# Reshaping a nanobody against an Enterococcus TfoX domain protein

The target was a TfoX C-terminal domain-containing protein from Enterococcus, and the sequence used may represent just one domain of it.

Target sequence: MDFEGVPGIGPVTVEKLRKVGITSLEELEEIGSMNAFLMVREMVDKGACLSFLYGLEGAVQKKRSKELSISTKEKLRRFVQSLNQEQ

The binder was a 125-residue nanobody that began as: QVQLVESGGGVVQTGDSLMLSCTVSGHISGKSWVGWFRQTPRKQREFVAAIRWGSDRTIYGNSVKGRFTVSRDNAKNMVYLRMNSLKPEDTAVYFCAVNDPSSGSVIEEEDYAYWGQGTQVTVSS

This is the structural model for those sequences.
Amino acid sequence: MDFEGVPGIGPVTVEKLRKVGITSLEELEEIGSMNAFLMVREMVDKGACLSFLYGLEGAVQKKRSKELSISTKEKLRRFVQSLNQEQ
Amino acid sequence: QVQLVESGGGVVQTGDSLMLSCTVSGHISGKSWVGWFRQTPRKQREFVAAIRWGSDRTIYGNSVKGRFTVSRDNAKNMVYLRMNSLKPEDTAVYFCAVNDPSSGSVIEEEDYAYWGQGTQVTVSS
Repeated sequence: MDFEGVPGIGPVTVEKLRKVGITSLEELEEIGSMNAFLMVREMVDKGACLSFLYGLEGAVQKKRSKELSISTKEKLRRFVQSLNQEQ
Repeated sequence: QVQLVESGGGVVQTGDSLMLSCTVSGHISGKSWVGWFRQTPRKQREFVAAIRWGSDRTIYGNSVKGRFTVSRDNAKNMVYLRMNSLKPEDTAVYFCAVNDPSSGSVIEEEDYAYWGQGTQVTVSS
């Protein structure tokens, strides 16, 4: 599986990524966590939340989401807040 | 160095279609995104749509989803925005821009390094 051995990415997340055409960790790394989150939220899961985005960024950085730096988590949190305010 | 030039703007009626073009001069990575933004005098610049230069991956703003289509022709160094079912609310200056491959996002204007001069679209009632 193209996401084999990736911490923090389970079968539900893999399915959502596959539905937007992201089928490997390499593709996720190239697209970036925030853009992948936008694609999933638009096309698959309008309720995708910050913890889902932390999982995607963790996969990109090869870390569990709880191991992400404070600055990374703050950047992602602000990003999600901006999306919610635009609605 | 990258330069962008928009064209195809004009005055149209509610319900009409219009296609904008963005000519890209210079080299951009296949991993880059070309985005469309629009601005009215009274509002902040709004994300419209983006397409990845090296693929057909697209992201749309909520206000234009289902009505607008972004596409690319890399052989001609062009990105297009086809706008269908236009409404007076779509009246704005439309800009194209390039988001170099980094840890940014396509919806944030601060993550775009190169911008065109803009083209006016006016939709009459």

The site was mostly helical. It combined the target's acidic Glu27, Glu30 and Glu42, polar Asn35 and hydrophobic Ile31, Met34, Leu38, Met39 and Phe79 with a loop at Gly21. The nanobody met this surface with its three binding loops, CDR1 to CDR3, and part of its framework. Numbering here is sequential along each chain and follows no antibody scheme.

All structures and outcomes were computed predictions, untested by experiment. Each variant was made from the best design so far, called the working design, and compared with it.

## The binding loops along the target's helices

The first variant changed lysine 31 to arginine and tryptophan 33 to histidine in CDR1, and arginine 57 to asparagine in CDR2. Predicted affinity fell, and no reliable pose emerged. The binder's Arg57 had formed a salt bridge with target Glu27, donated a hydrogen bond to the Gly21 backbone and rested against Ile31. Asparagine, short and neutral, probably could not do all this, though the other swaps may have contributed.

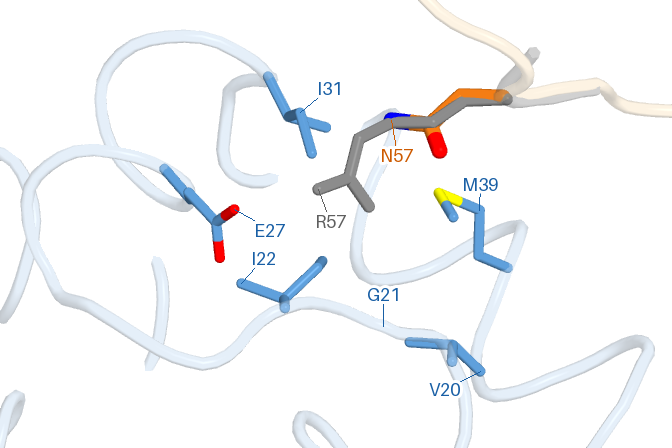
Arginine 57 to asparagine is overlaid on the earlier pose, with the old side chain gray, the new one orange and target residues, including Gly21 and Glu27, blue. In every panel, a dashed line is a polar contact in that particular model; only those that persist from model to model count as bonds in the text.

In CDR3, swapping glycine 104 to serine, valine 106 to threonine and glutamate 108 to leucine made the modelled interface deteriorate. The backbone of binder Val106 had hydrogen-bonded to target Asn35, while the other two residues only grazed the surface. The variant could not be placed with confidence, and the cause remained unclear.

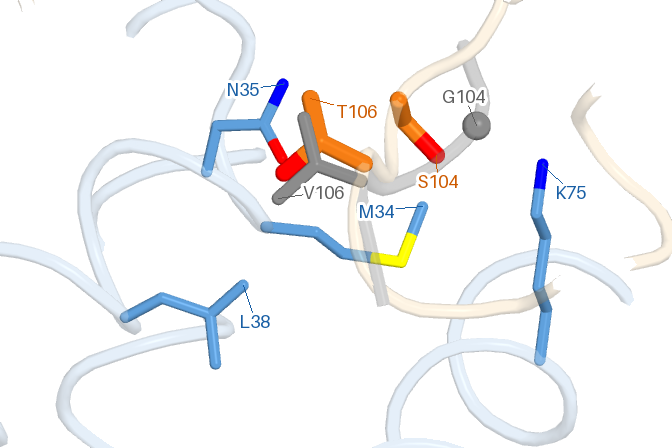
Glycine 104 to serine and valine 106 to threonine are overlaid on the earlier pose near target Met34 and Asn35.

With arginine 52 to histidine in CDR2, predicted affinity rose. Arginine had formed a salt bridge with target Glu30, whereas histidine hydrogen-bonded to that residue's backbone and lay against both Glu30 and Ile31. The binder's Trp33 also gained a hydrogen bond to the backbone of target Ile31 and closer contact with Asn35. The compact ring seemingly allowed a snugger fit that outweighed the lost charge pair. His52 entered the working design.

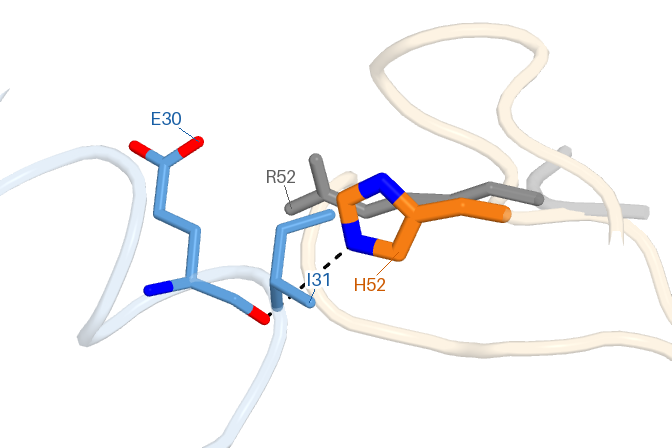
Arginine 52 to histidine is shown beside target Glu30 and Ile31.

## The Met34–Phe79 patch and the Gly21 loop

Changing serine 105 to alanine in CDR3 sent predicted affinity sharply down. Serine had nestled against target Met34 and Phe79, and alanine left no dependable pose. The swap removed only a hydroxyl, which may have supported the loop's shape, but the contacts did not explain so large an effect.

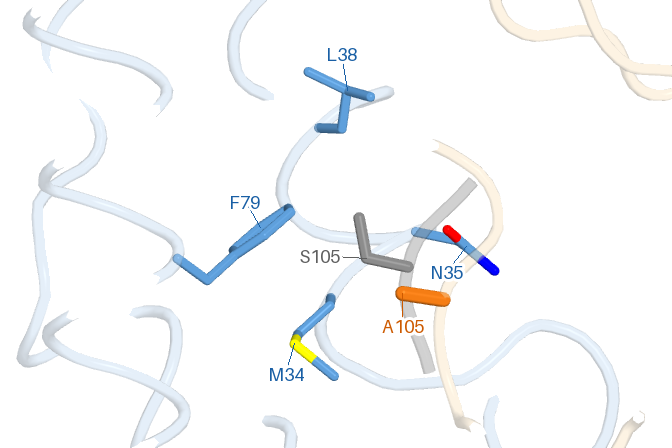
Serine 105 to alanine is shown with target Met34, Asn35 and Phe79.

The next swap took arginine 57 to methionine, and the modelled interface deteriorated severely, leaving the pose uncertain. Methionine might have suited target Ile31 and Met39, which arginine had touched, but it could neither donate a hydrogen bond to Gly21 nor pair with Glu27. Hydrophobic contact alone was apparently insufficient.

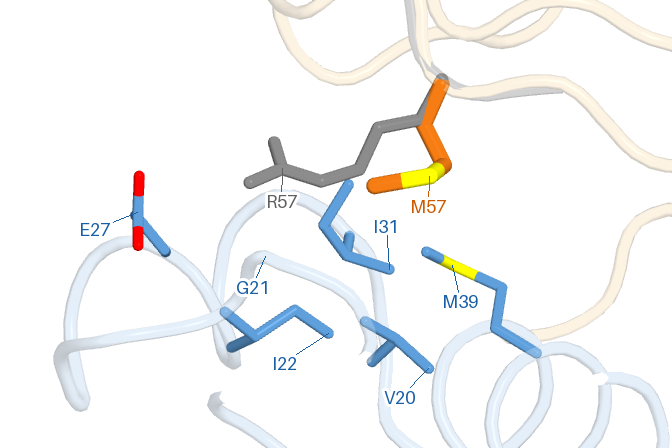
Arginine 57 to methionine is overlaid on the earlier pose near target Gly21, Glu27 and Met39.

Swapping arginine 57 to lysine improved the modelled interface. Lysine kept the hydrogen bond to target Gly21, the salt bridge with Glu27 and the contacts with Ile31 and Met39, and it also settled against Gly21. Its smaller charged tip may have fitted more easily beside the loop. Lys57 was carried forward.

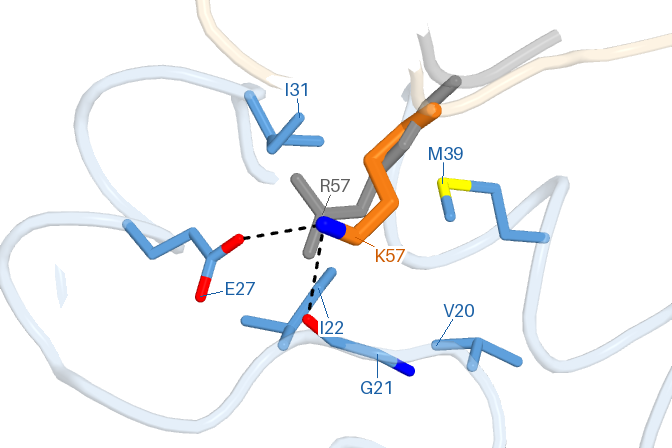
Arginine 57 to lysine is shown among target Gly21, Glu27, Ile31 and Met39.

Back in CDR3, serine 105 to arginine caused a steep fall in predicted affinity. No convincing pose remained, plausibly because a long, charged side chain could not fit where serine had met the target's hydrophobic Met34 and Phe79.

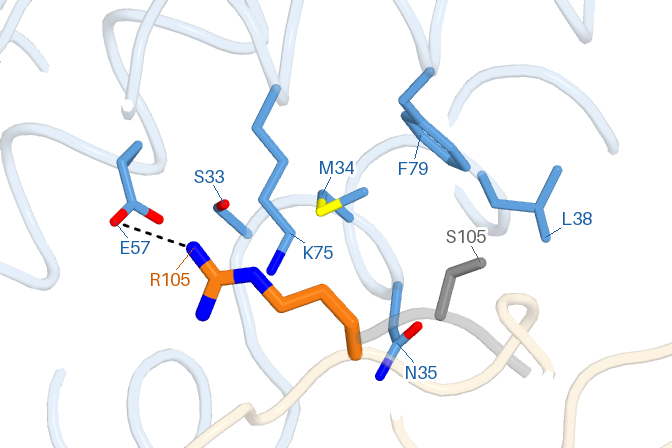
Serine 105 to arginine is shown with target Met34, Lys75, Phe79 and their neighbours.

Another variant combined lysine 31 to tyrosine in CDR1 with serine 103 to arginine and serine 105 to glycine in CDR3. The modelled interface deteriorated greatly, and the nanobody adopted a different pose. Binder Tyr31 lay on target Leu38, whereas lysine had lain on Glu30. Binder Arg103 lost the backbone hydrogen bond that serine had made to target Lys75, and binder Gly105 left the Met34–Phe79 patch for faint contacts elsewhere. No single swap could be blamed for the shift.

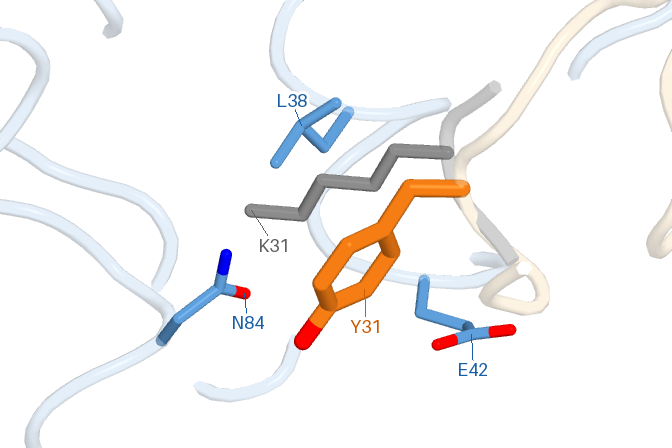
Lysine 31 to tyrosine is shown near target Leu38 and Glu42, with the old binder overlaid on the new pose.

When CDR3 received glutamate 108 to aspartate, predicted affinity rose. Glutamate had brushed target Phe79 and Ser82, and aspartate, equally charged but one carbon shorter, brushed Met34 and Phe79. Such light contacts offered no clear explanation. Asp108 joined His52 and Lys57 in the working design.

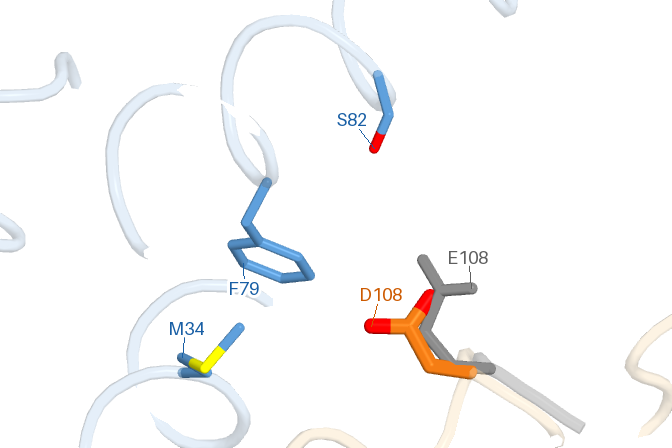
Glutamate 108 to aspartate is shown near target Met34, Phe79 and Ser82.

Histidine 52 to tryptophan, lysine 57 to aspartate and serine 105 to tyrosine came together, and predicted affinity fell a long way. The complex had no trustworthy pose. Larger rings may have crowded target Glu30 and the Met34–Phe79 patch, while aspartate would have brought a negative charge toward target Glu27. These effects could not be separated.

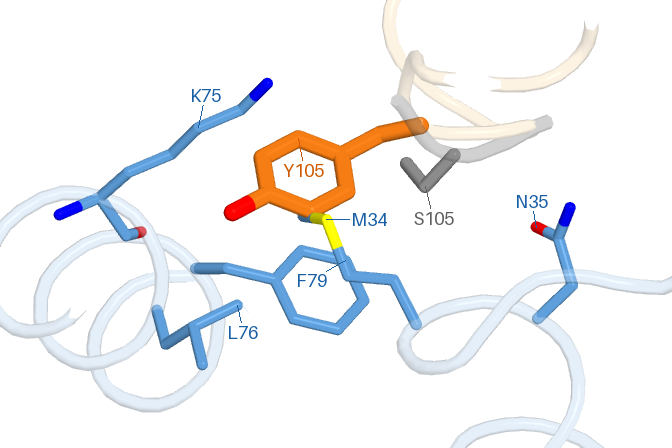
Serine 105 to tyrosine is overlaid on the earlier pose beside target Met34 and Phe79.

## CDR1, CDR2 and the helix bearing Glu27 and Glu30

Serine 32 to threonine in CDR1 left predicted affinity essentially unchanged. Neither residue made lasting contact with the target, so the added methyl group probably had little to act on. The working design kept serine.

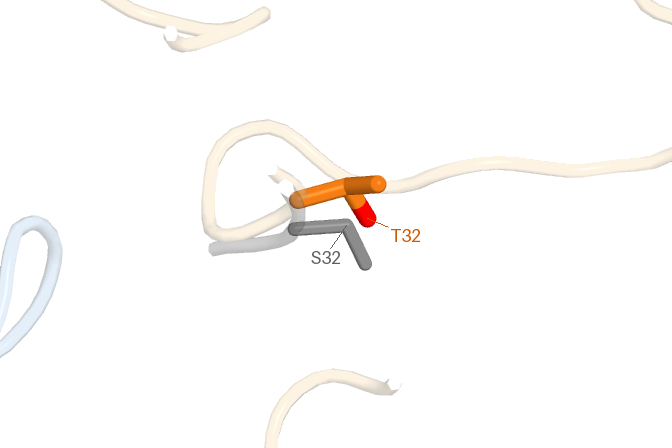
Serine 32 to threonine is shown with no target residue close enough to draw.

After serine 55 to glutamate in CDR2, the modelled interface deteriorated badly. Serine had only skimmed target Ile31, yet the variant could not be positioned reliably. Repulsion from the target's nearby Glu27 and Glu30 was a likely reason, since even a lightly used position can be sensitive to the charges around it.

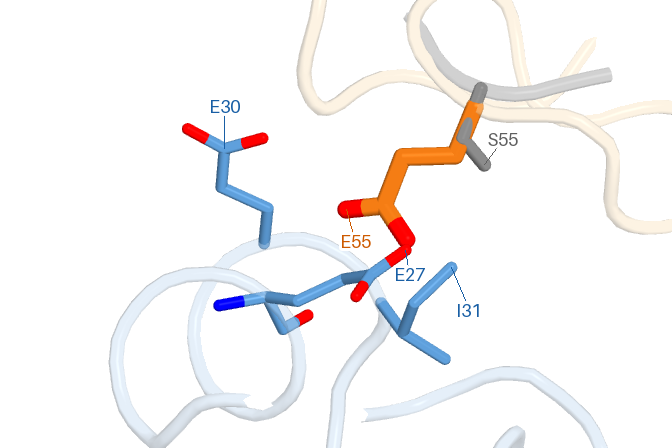
Serine 55 to glutamate is overlaid on the earlier pose near target Glu27, Glu30 and Ile31.

Swapping lysine 57 to isoleucine brought a large fall in predicted affinity, with no credible pose. Like methionine, isoleucine had no charge for target Glu27 and no side-chain donor for Gly21, which strengthened the inference that this position needed a positive tip.

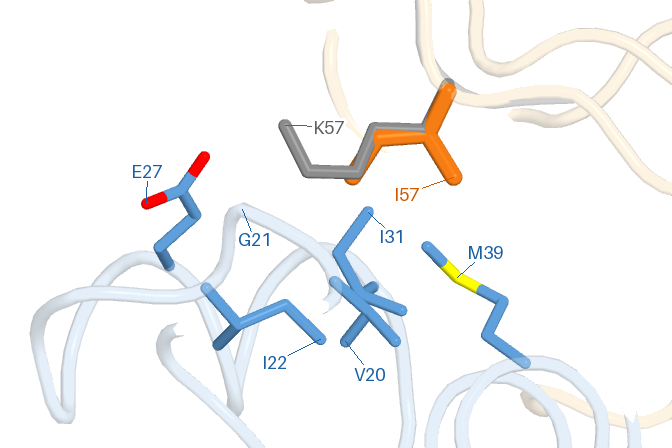
Lysine 57 to isoleucine is overlaid on the earlier pose near target Gly21, Glu27 and Ile31.

Serine 55 to histidine was then combined with two CDR3 swaps, asparagine 99 to glutamine and glutamate 109 to proline. The modelled interface improved. Binder His55 leaned on target Glu27 and hydrogen-bonded to Glu30, as suits a ring that can donate a hydrogen bond to an acid. Binder Gln99 just reached target Asn35, Pro109 made no stable contact, and the binder's Trp33 lost its packing against target Ile31. His55 made the most visible additions, but its contribution was never isolated. All three swaps were kept.

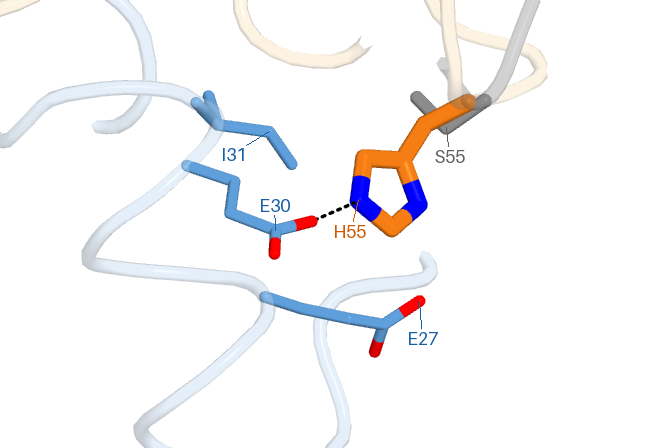
Serine 55 to histidine is shown beside target Glu27, Glu30 and Ile31.

## From the Gly21 loop to Asn35

A variant carrying lysine 57 to glutamate, serine 105 to lysine and valine 106 to isoleucine saw predicted affinity fall heavily. Its pose was unresolved. Glutamate could not replace lysine's hydrogen bond to target Gly21, and the new lysine probably fitted poorly against target Met34 and Phe79. Isoleucine could in principle have kept valine's backbone bond to target Asn35, but its own effect was unknown.

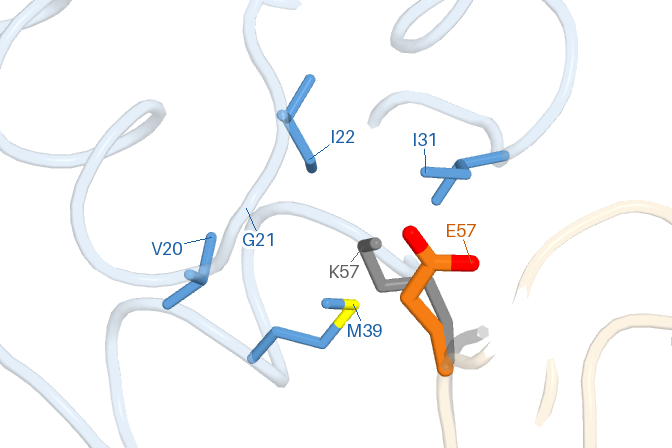
Lysine 57 to glutamate is overlaid on the earlier pose near target Gly21, Ile31 and Met39.

With serine 105 to threonine, the modelled interface deteriorated. Threonine stayed against target Met34 and Phe79 and added a hydrogen bond to Asn35, and binder Trp33 regained its packing on target Ile31. However, binder Ile107 lost contact with target Leu38. The extra methyl group may have nudged CDR3 enough to cost more than the new contacts repaid, and serine was retained.

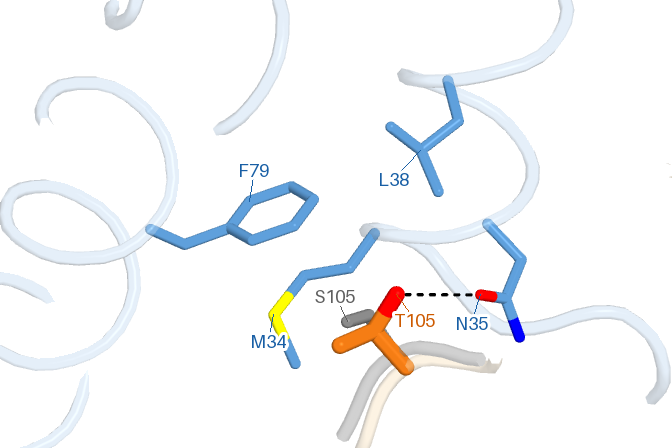
Serine 105 to threonine is shown with target Met34, Asn35, Leu38 and Phe79.

## The whole interface

The best design overall carried His52, His55, Lys57, Gln99, Asp108 and Pro109, and its predicted affinity was far above that of the starting nanobody, with a confidently modelled interface.

Final sequence: QVQLVESGGGVVQTGDSLMLSCTVSGHISGKSWVGWFRQTPRKQREFVAAIHWGHDKTIYGNSVKGRFTVSRDNAKNMVYLRMNSLKPEDTAVYFCAVQDPSSGSVIDPEDYAYWGQGTQVTVSS

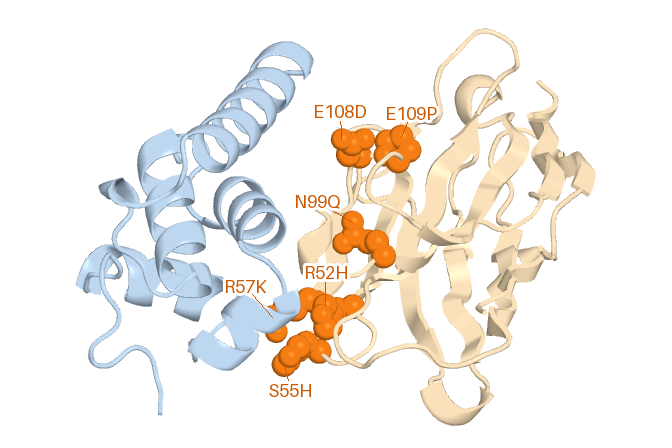
The whole final complex is shown with the target pale blue, the binder pale orange and the side chains that differ from the start as orange spheres.

In CDR2, the predictions favored side chains that could pack closely while donating a hydrogen bond: histidine at 52 for the backbone of target Glu30, lysine at 57 for the Gly21 backbone and, less certainly, histidine at 55 for Glu27 and Glu30. Position 57 did best with a long, positive side chain, although its salt bridge with target Glu27 was absent from the final model.

In CDR3, they favored serine at 105 against target Met34 and Phe79, with aspartate preferred to glutamate at 108. The binder's hydrophobic Ile107 covered target Leu38 and Phe79, while the backbones of binder Ser103 and Val106 bonded to target Lys75 and Asn35, respectively. Other original binder residues completed the interface: Lys31 on target Glu30, Trp33 on target Ile31 and Asn35, Ile59 on target Asn35, Leu38 and Met39, and framework Lys65 in a salt bridge with target Glu42.

The predictions argued against placing acids near the target's Glu27 and Glu30, making binder position 57 hydrophobic, or replacing binder Ser105, even with residues as similar as alanine and threonine.